The target is a helix-turn-helix transcriptional regulator from Micrococcaceae.

Target sequence: MRLKNRDLLRAMVIVQEDVDTARKTGRPIPASKTPQRALADRAGVTGGFINHLTSGRRKSCEPRTAERISEALQIPLDVLFDSDETHGRSKKVSPKK

Starting nanobody, numbered sequentially along the chain: QVQLVEYGGGSVQAGGYLRLSCVASGSIGSINNAGWYRQAPGKERELVASIYNNGVIFYADSVKGRFTISRDNAKNTVYLQMNSLKPEDTAVYYCAANFRGNPTIWYWGQGTQVTVSS

Predicted structure:
Amino acid sequence: MRLKNRDLLRAMVIVQEDVDTARKTGRPIPASKTPQRALADRAGVTGGFINHLTSGRRKSCEPRTAERISEALQIPLDVLFDSDETHGRSKKVSPKK
Amino acid sequence: QVQLVEYGGGSVQAGGYLRLSCVASGSIGSINNAGWYRQAPGKERELVASIYNNGVIFYADSVKGRFTISRDNAKNTVYLQMNSLKPEDTAVYYCAANFRGNPTIWYWGQGTQVTVSS
Repeated sequence: MRLKNRDLLRAMVIVQEDVDTARKTGRPIPASKTPQRALADRAGVTGGFINHLTSGRRKSCEPRTAERISEALQIPLDVLFDSDETHGRSKKVSPKK
Repeated sequence: QVQLVEYGGGSVQAGGYLRLSCVASGSIGSINNAGWYRQAPGKERELVASIYNNGVIFYADSVKGRFTISRDNAKNTVYLQMNSLKPEDTAVYYCAANFRGNPTIWYWGQGTQVTVSS
């Protein structure tokens, strides 16, 4: 499955820009954002894998990984990943194309 | 059982504003995470804005600074304030949400038409 909304993923997980901003401003990283390692553990992948998705170095992942990431972040699978199968494993209630 | 209904769509001139509402009804409990999506003729559906229970708010680049998503938990309602509207904002706007009782299930509204004339 292809990552179709990288900016949304980056809004939900801590990225290098968050660390840099915190250092520059002296403000803490937003507590609402998930550490990449914590997401990786929940998705069954490495922290490096999550970093590659957030950076754009990786543009796709296995369907099971996409499902686990989406579930962990509580984002609809169809929003975060390109799925021509809008009918995923969960209840199929989607807008008309 | 569960219904999401969008309100506030219509026709407006460029530079105008609209406020959309998404009201959840039925015996389902509180909205957990929600978002607004749009689909223009001949285009794929795109995320416009989303609001999450953990406090995250997200906007697509095309609407940042012009649109504001918000929620009223007491009314089980999600809003989209749309300012500085452009003809390219013309689309059917859909609400989607999951609920605290079963956050693995996402529900979608039927959509409301927004038309922006130049």

Every structure and binding effect described here is a computational prediction, and none has been measured.

## Mutant 1: Y52→W

Should Y52→W be adopted in the binder's CDR2 loop, the target is predicted to be held more weakly. The comparison is with the template, meaning the best design so far, which for now is the starting nanobody. Tryptophan offers a larger aromatic surface than tyrosine, but neither version settles into a reliable position on the target, so no contact explains the loss.

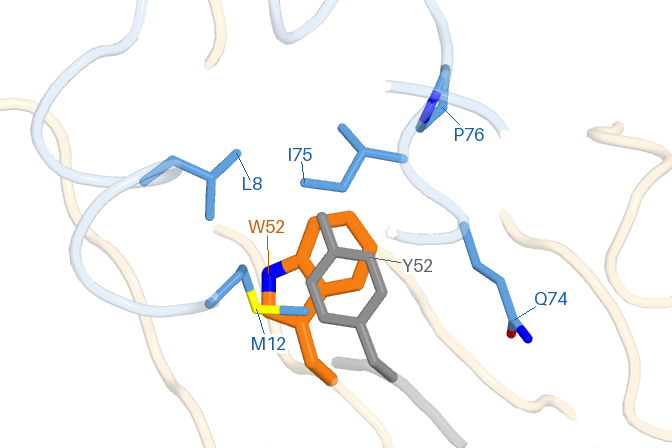
Binder Y52→W, with the old side chain in gray, the new one in orange, and target residues L8, M12, Q74, I75 and P76 in blue. Each close-up shows one of several predicted models, with close polar atoms joined by dashes; a bond that most other predictions lack is treated as absent in the text.

## Mutant 2: Y52→E

If I had to sum up Y52→E in a word, going by the prediction, it'd be neutral. Trading the same CDR2 ring for a flexible, negatively charged side chain is a big chemical change, yet the binder's placement stays uncertain. The template keeps Y52.

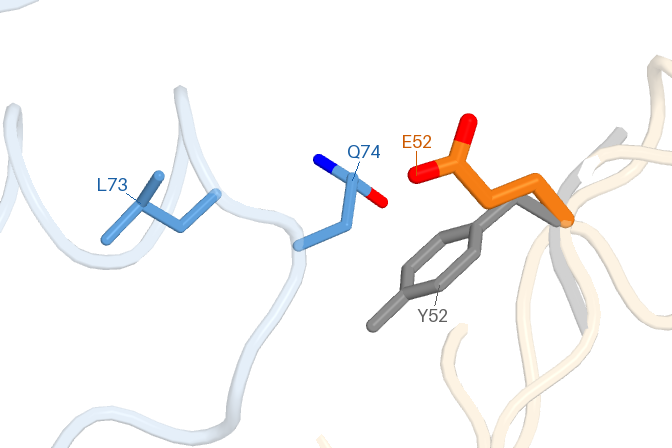
Binder Y52→E with target L73 and Q74, the old binder laid onto the new pose.

## Mutant 3: N98→K

Within the binder's CDR3, the N98→K substitution decreases predicted affinity for the target. A short, neutral amide gives way to a long, positively charged side chain. Without a trustworthy pose for either, the cause is unclear, and N98 stays.

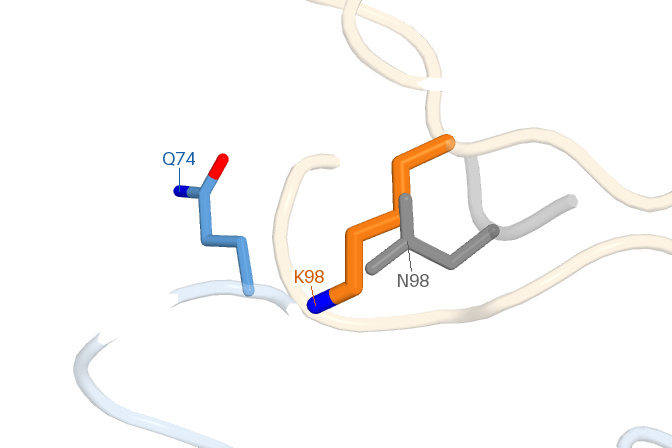
Binder N98→K with target Q74.

## Mutant 4: N54→D

Carrying N54→D in CDR2, the binder is predicted to bind less well than the template. Aspartate has nearly the shape of asparagine, but adds a negative charge and gives up a hydrogen bond donor. Either could matter, though neither design docks clearly enough to tell. The substitution is dropped.

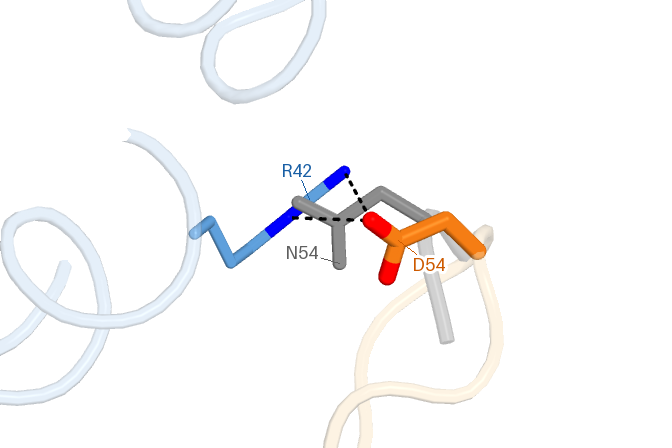
Binder N54→D with target R42, the old binder laid onto the new pose.

## Mutant 5: Y107→R

Flagging Y107→R in CDR3: its predicted binding is probably indistinguishable from the template's. An aromatic side chain becomes a positively charged one, and the binder still finds no definite seat on the target. Y107 remains.

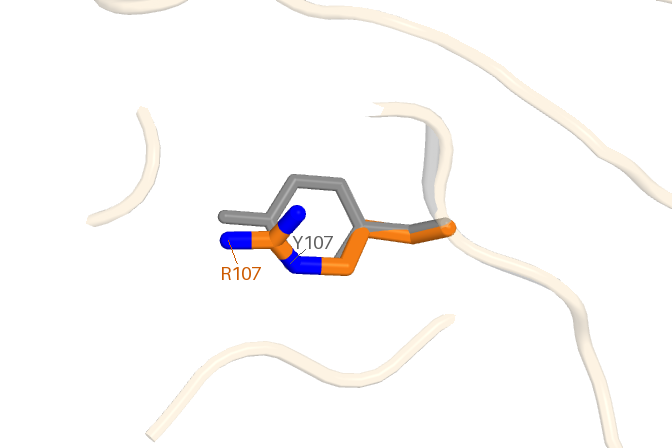
Binder Y107→R, the old binder laid onto the new pose, with no target residue near enough to draw.

## Mutant 6: T104→G

Following T104→G, the binder is expected to hold the target about as tightly as the template does. Glycine removes a small, branched side chain and generally gives a loop more freedom. Here in CDR3 it leaves the binding mode unresolved, and it is not carried forward.

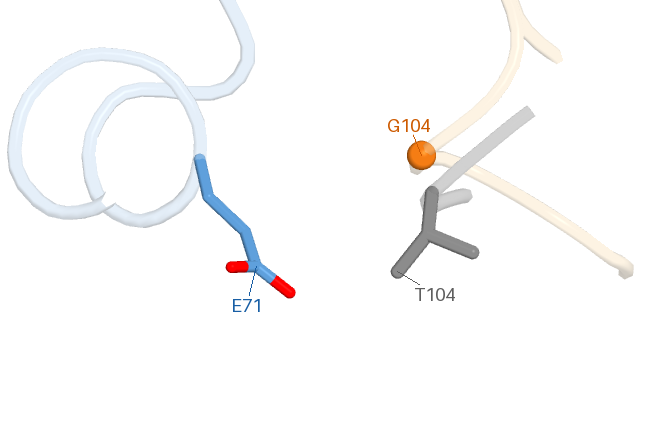
Binder T104→G with target E71.

## Mutant 7: S50→P, N98→Y and I105→L

Should S50→P in CDR2 be adopted along with N98→Y and I105→L in CDR3, the modelled hold on the target will be weaker. Proline restricts the backbone, tyrosine adds bulk, and leucine reshapes a hydrophobic side chain. With simultaneous changes and no dependable pose, none can be singled out, and all three are discarded.

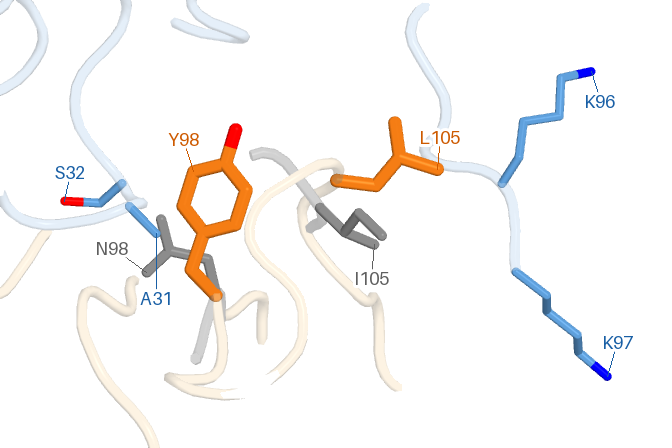
Binder N98→Y and I105→L with target A31, S32, K96 and K97, the old binder laid onto the new pose.

## Mutant 8: I105→R

Summed up in a word, the computed effect of I105→R is neutral. The template's isoleucine cannot be placed against the target with any certainty, and the arginine makes no consistent contact. That may be why this CDR3 position accepts a charge without gaining from it. The template is unchanged.

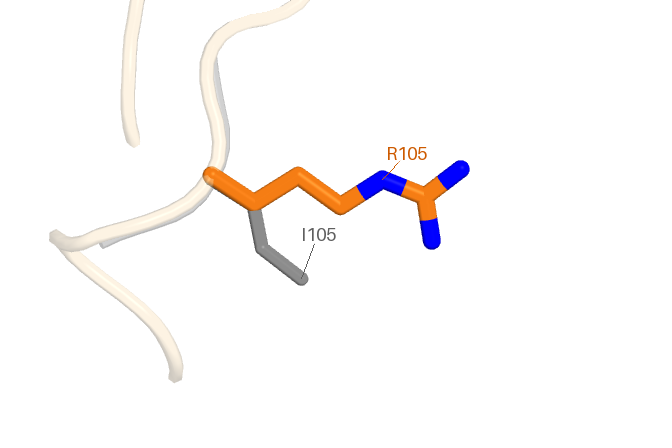
Binder I105→R, the old binder laid onto the new pose, with no target residue within drawing range.

## Mutant 9: Y107→Q

Within the binder, Y107→Q does not appreciably alter predicted affinity, and the docking remains ambiguous. Tyrosine, arginine and now the neutral, polar glutamine all fare alike here, which suggests that this side chain contributes little in the starting design. Y107 is kept.

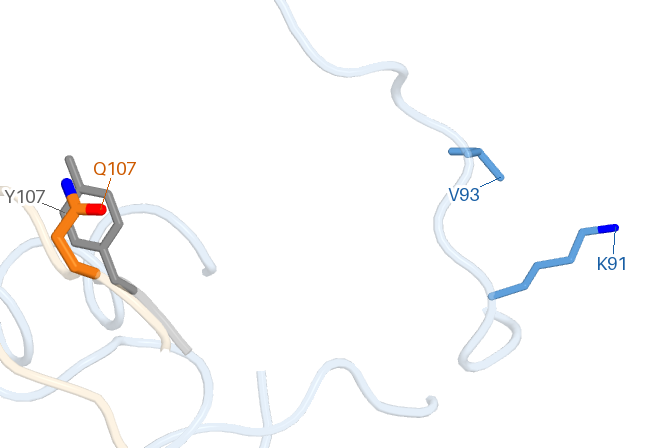
Binder Y107→Q with target K91 and V93.

## Mutant 10: V56→I, F58→P and W106→K

Carrying V56→I and F58→P in CDR2 and W106→K in CDR3, the binder is impaired in modelled binding relative to the template. The first substitution is conservative, while the others each remove an aromatic side chain. Lost hydrophobic surface is a plausible cause, but there is no well-defined interface to check that against. The starting nanobody remains the template.

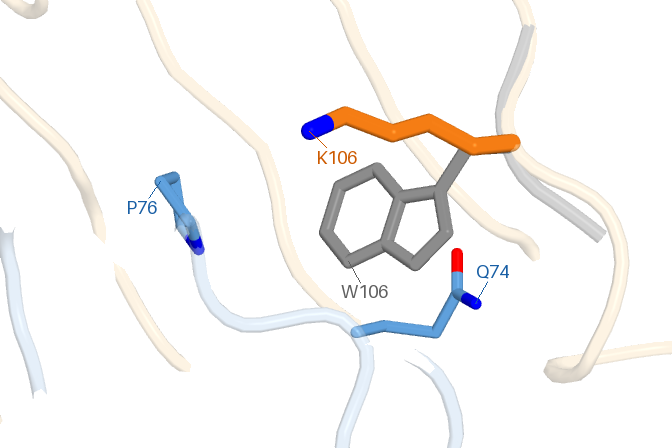
Binder W106→K with target Q74 and P76, the old binder laid onto the new pose.

## Mutant 11: N33→S, Y52→F and P103→H

Flagging N33→S in CDR1, Y52→F in CDR2 and P103→H in CDR3: by the prediction, probably tighter than the template. For the first time, there is an interface to read. The binder's S33 forms a hydrogen bond with target Q74, its F52 rests against target M12 and Q74, and its H103 just grazes target E71.

The chemistry is sensible. A serine hydroxyl is a compact partner for glutamine, and phenylalanine, lacking tyrosine's hydroxyl, suits a nonpolar neighbor such as methionine. The substitutions arrive together, though, so none can claim the gain alone. All three enter the new template.

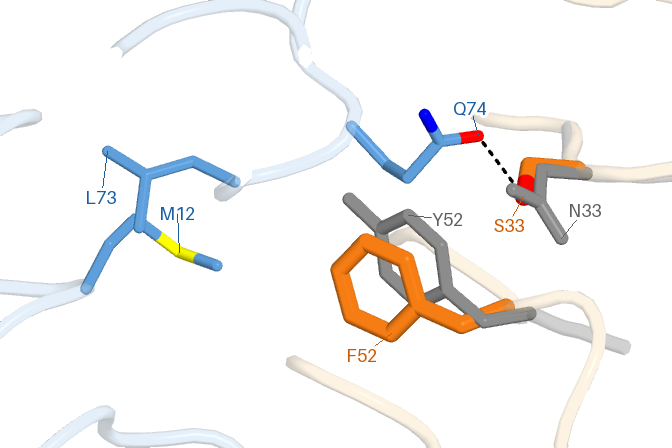
Binder Y52→F and N33→S with target M12, L73 and Q74, the old binder laid onto the new pose.

## Mutant 12: N32→R

Following N32→R in CDR1, the binder is predicted to grip the target more tightly. Locally this looks like a loss, because the asparagine hydrogen bonds to target Q74 and the arginine only brushes it. But the whole binder shifts. Its F52 now also meets target S32 and its N53 gains a backbone hydrogen bond to target Q74, while its N98 loses a hydrogen bond to that same glutamine.

The benefit seems to come from this reseating more than from any contact arginine makes itself. R32 joins the template.

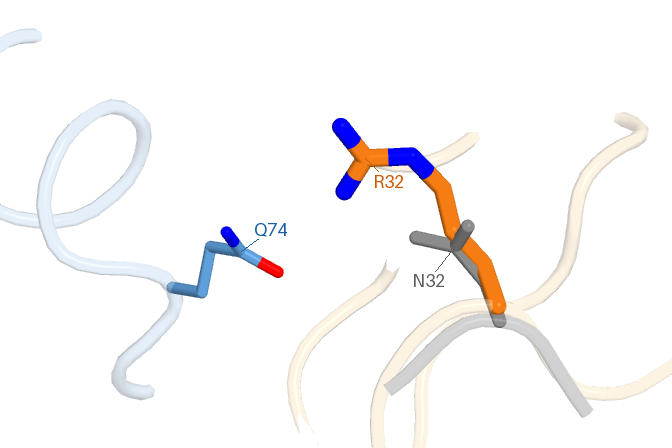
Binder N32→R with target Q74.

## Mutant 13: I57→A

Should I57→A be adopted in CDR2, the target is expected to be held far more tightly. Isoleucine and alanine both make only glancing contact with target S32. The difference appears next door, where the binder's F58 now reaches L8 on a target helix.

Trimming a bulky, branched side chain may let the neighboring ring settle against that leucine, a good hydrophobic match, although this may not explain all of so large a gain. The template now includes A57.

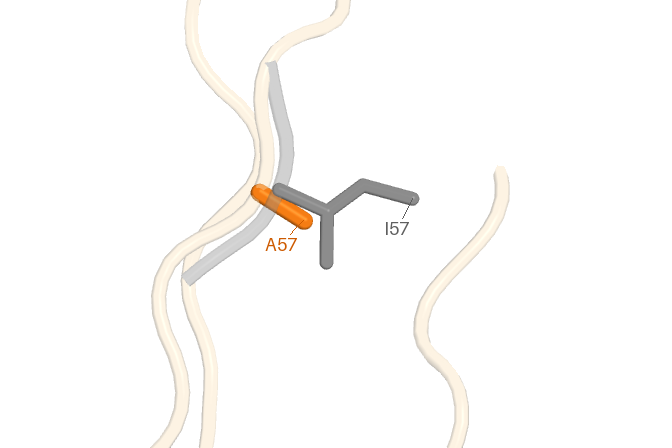
Binder I57→A, with no target residue close enough to draw.

## Mutant 14: S33→D

If I had to sum up S33→D briefly, the predicted verdict would be far worse. The template's serine hydrogen bonds to target Q74, and with aspartate the binder no longer has a convincing pose. Aspartate is larger, charged and normally unable to donate a hydrogen bond from its side chain, so it may fit poorly where several binder residues gather around that glutamine. S33 stays.

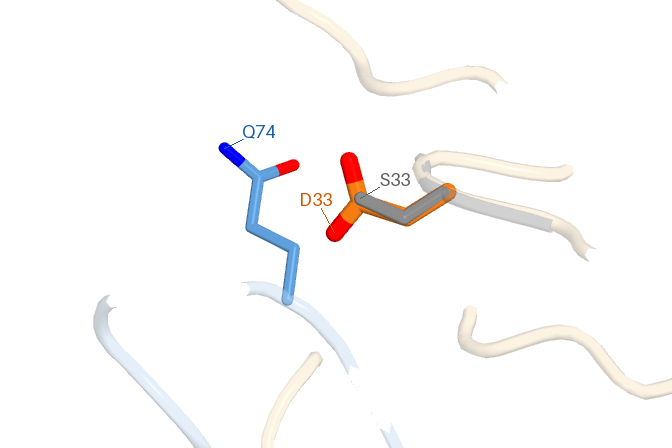
Binder S33→D with target Q74, the mutant laid onto the template's pose.

## Mutant 15: R32→N, F52→Y and F58→D

Within the binder, the combination of R32→N, F52→Y and F58→D sharply decreases computed affinity. In the template, R32 skims target Q74, F52 lies against target M12, S32 and Q74, and F58 covers target L8, A11, M12 and S32. The mutant cannot be placed reliably at all.

Two substitutions restore starting residues, and the third puts a charge where a ring meets a largely hydrophobic patch. That makes F58→D a natural suspect, but the reversions also undo parts of earlier improved designs. None is kept.

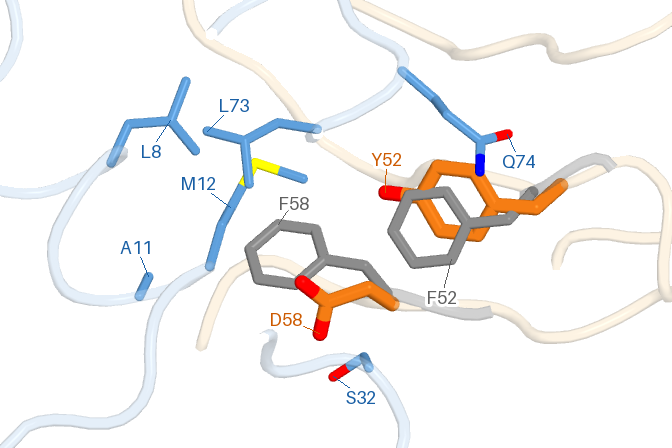
Binder F52→Y and F58→D with target L8, A11, M12, S32, L73 and Q74, the mutant laid onto the template's pose.

## Mutant 16: W106→K

Carrying W106→K alone, the binder is predicted to bind far less well than the template. The CDR3 tryptophan lies across the target loop formed by Q74, I75 and P76, and with lysine the binding mode becomes uncertain. A slender, charged chain is probably a poor replacement for a broad ring against isoleucine and proline. Unlike mutant 10, this one isolates the substitution's cost. The template retains W106.

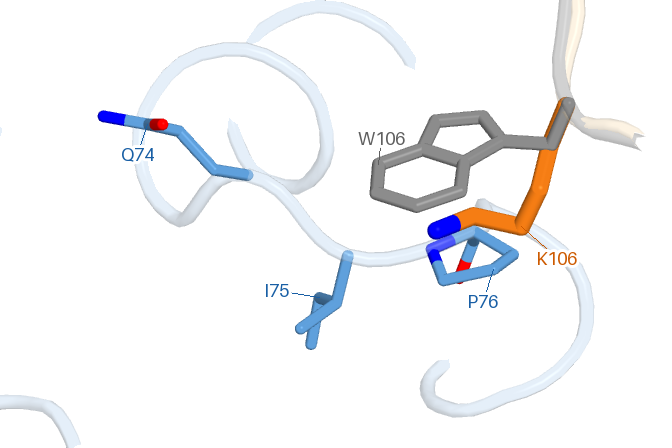
Binder W106→K with target Q74, I75 and P76, the mutant laid onto the template's pose.

## Mutant 17: F52→D

Flagging F52→D in CDR2: as modelled, probably looser than the template. Phenylalanine contacts target M12, S32 and Q74, whereas aspartate keeps only Q74. The binder also moves, so its V56 loses target A31 and its framework residue Y37 picks up target P76.

The new contact apparently fails to make up for the lost nonpolar packing. Glutamate at this position makes little difference in mutant 2, perhaps because that template has no settled interface to lose. F52 stays.

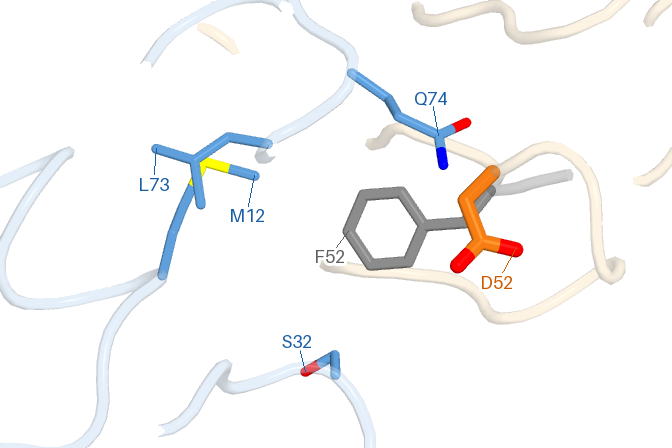
Binder F52→D with target M12, S32, L73 and Q74.

## Mutant 18: S33→P, N53→T and F58→S

Following S33→P, N53→T and F58→S, the binder is expected to hold the target far less tightly. In the template, S33 and N53 both hydrogen bond to target Q74, while F58 sits on target L8, A11, M12 and S32. The mutant has no clear docking position.

Proline removes the serine hydroxyl, threonine replaces the asparagine amide, and serine offers little of the ring's surface. Any of these could contribute to the loss, and all are discarded.

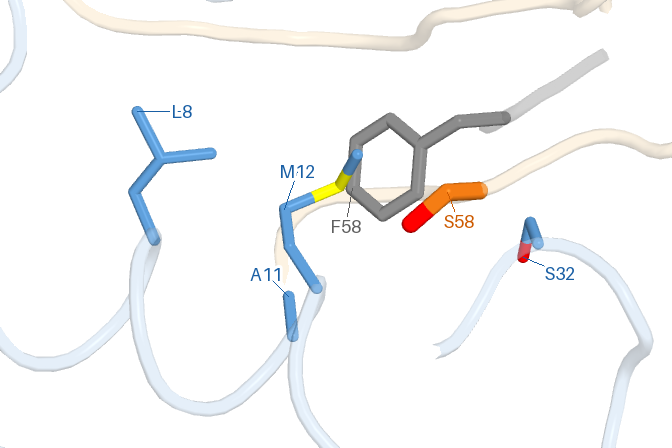
Binder F58→S with target L8, A11, M12 and S32.

## Mutant 19: A96→V

Should A96→V be adopted at the base of CDR3, the target is predicted to be held more weakly. Alanine and valine each make only marginal contact with target P76, so the extra bulk adds no evident packing. The contacts do not explain the decline, and A96 is kept.

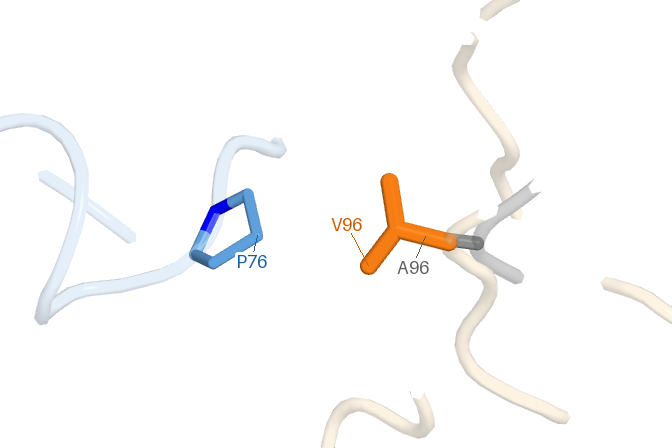
Binder A96→V with target P76.

## What this target wants from a binder

The best design is mutant 13, which carries N32→R, N33→S, Y52→F, I57→A and P103→H. It is predicted to bind far better than the starting nanobody, with a confidently modelled interface.

Final sequence: QVQLVEYGGGSVQAGGYLRLSCVASGSIGSIRSAGWYRQAPGKERELVASIFNNGVAFYADSVKGRFTISRDNAKNTVYLQMNSLKPEDTAVYYCAANFRGNHTIWYWGQGTQVTVSS

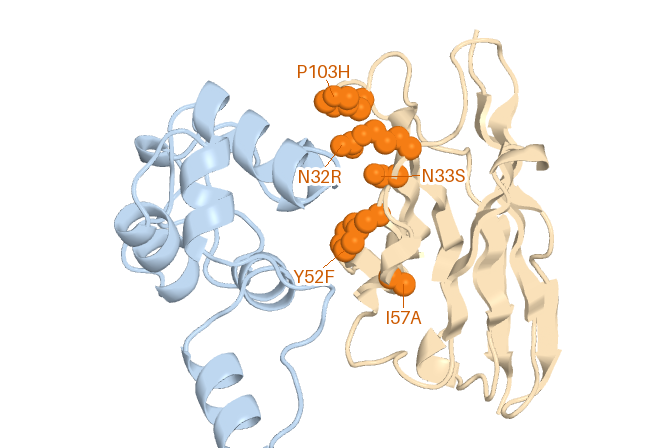
The whole final complex, with the target in pale blue, the binder in pale orange, and side chains that differ from the start as orange spheres.

The predictions favor compact, neutral hydrogen bonding partners around target Q74. The binder's S33 and N53 fill that role, with N53 adding a backbone hydrogen bond.

Around this polar center, they favor aromatic side chains. Binder F52 spans target M12, S32 and Q74, binder F58 covers target S32 and the helical patch of L8, A11 and M12, and binder W106 lies along the target loop from Q74 to P76. Further packing comes from binder V56 on target A31 and S32, and from the nanobody framework: L47 on target L8, Y37 on target V79, and W108 on target P76 and V79.

At the edges of the interface, the predictions prefer alanine to a branched side chain at binder positions 57 and 96, and arginine to asparagine at binder position 32, even though these residues hardly meet the target.

The clearest things to avoid in this interface are aspartate at binder position 33 or 52 and lysine at 106, each of which lowers predicted binding on its own. Replacing binder F58 also looks unfavorable, although that evidence comes only from mutants with several substitutions.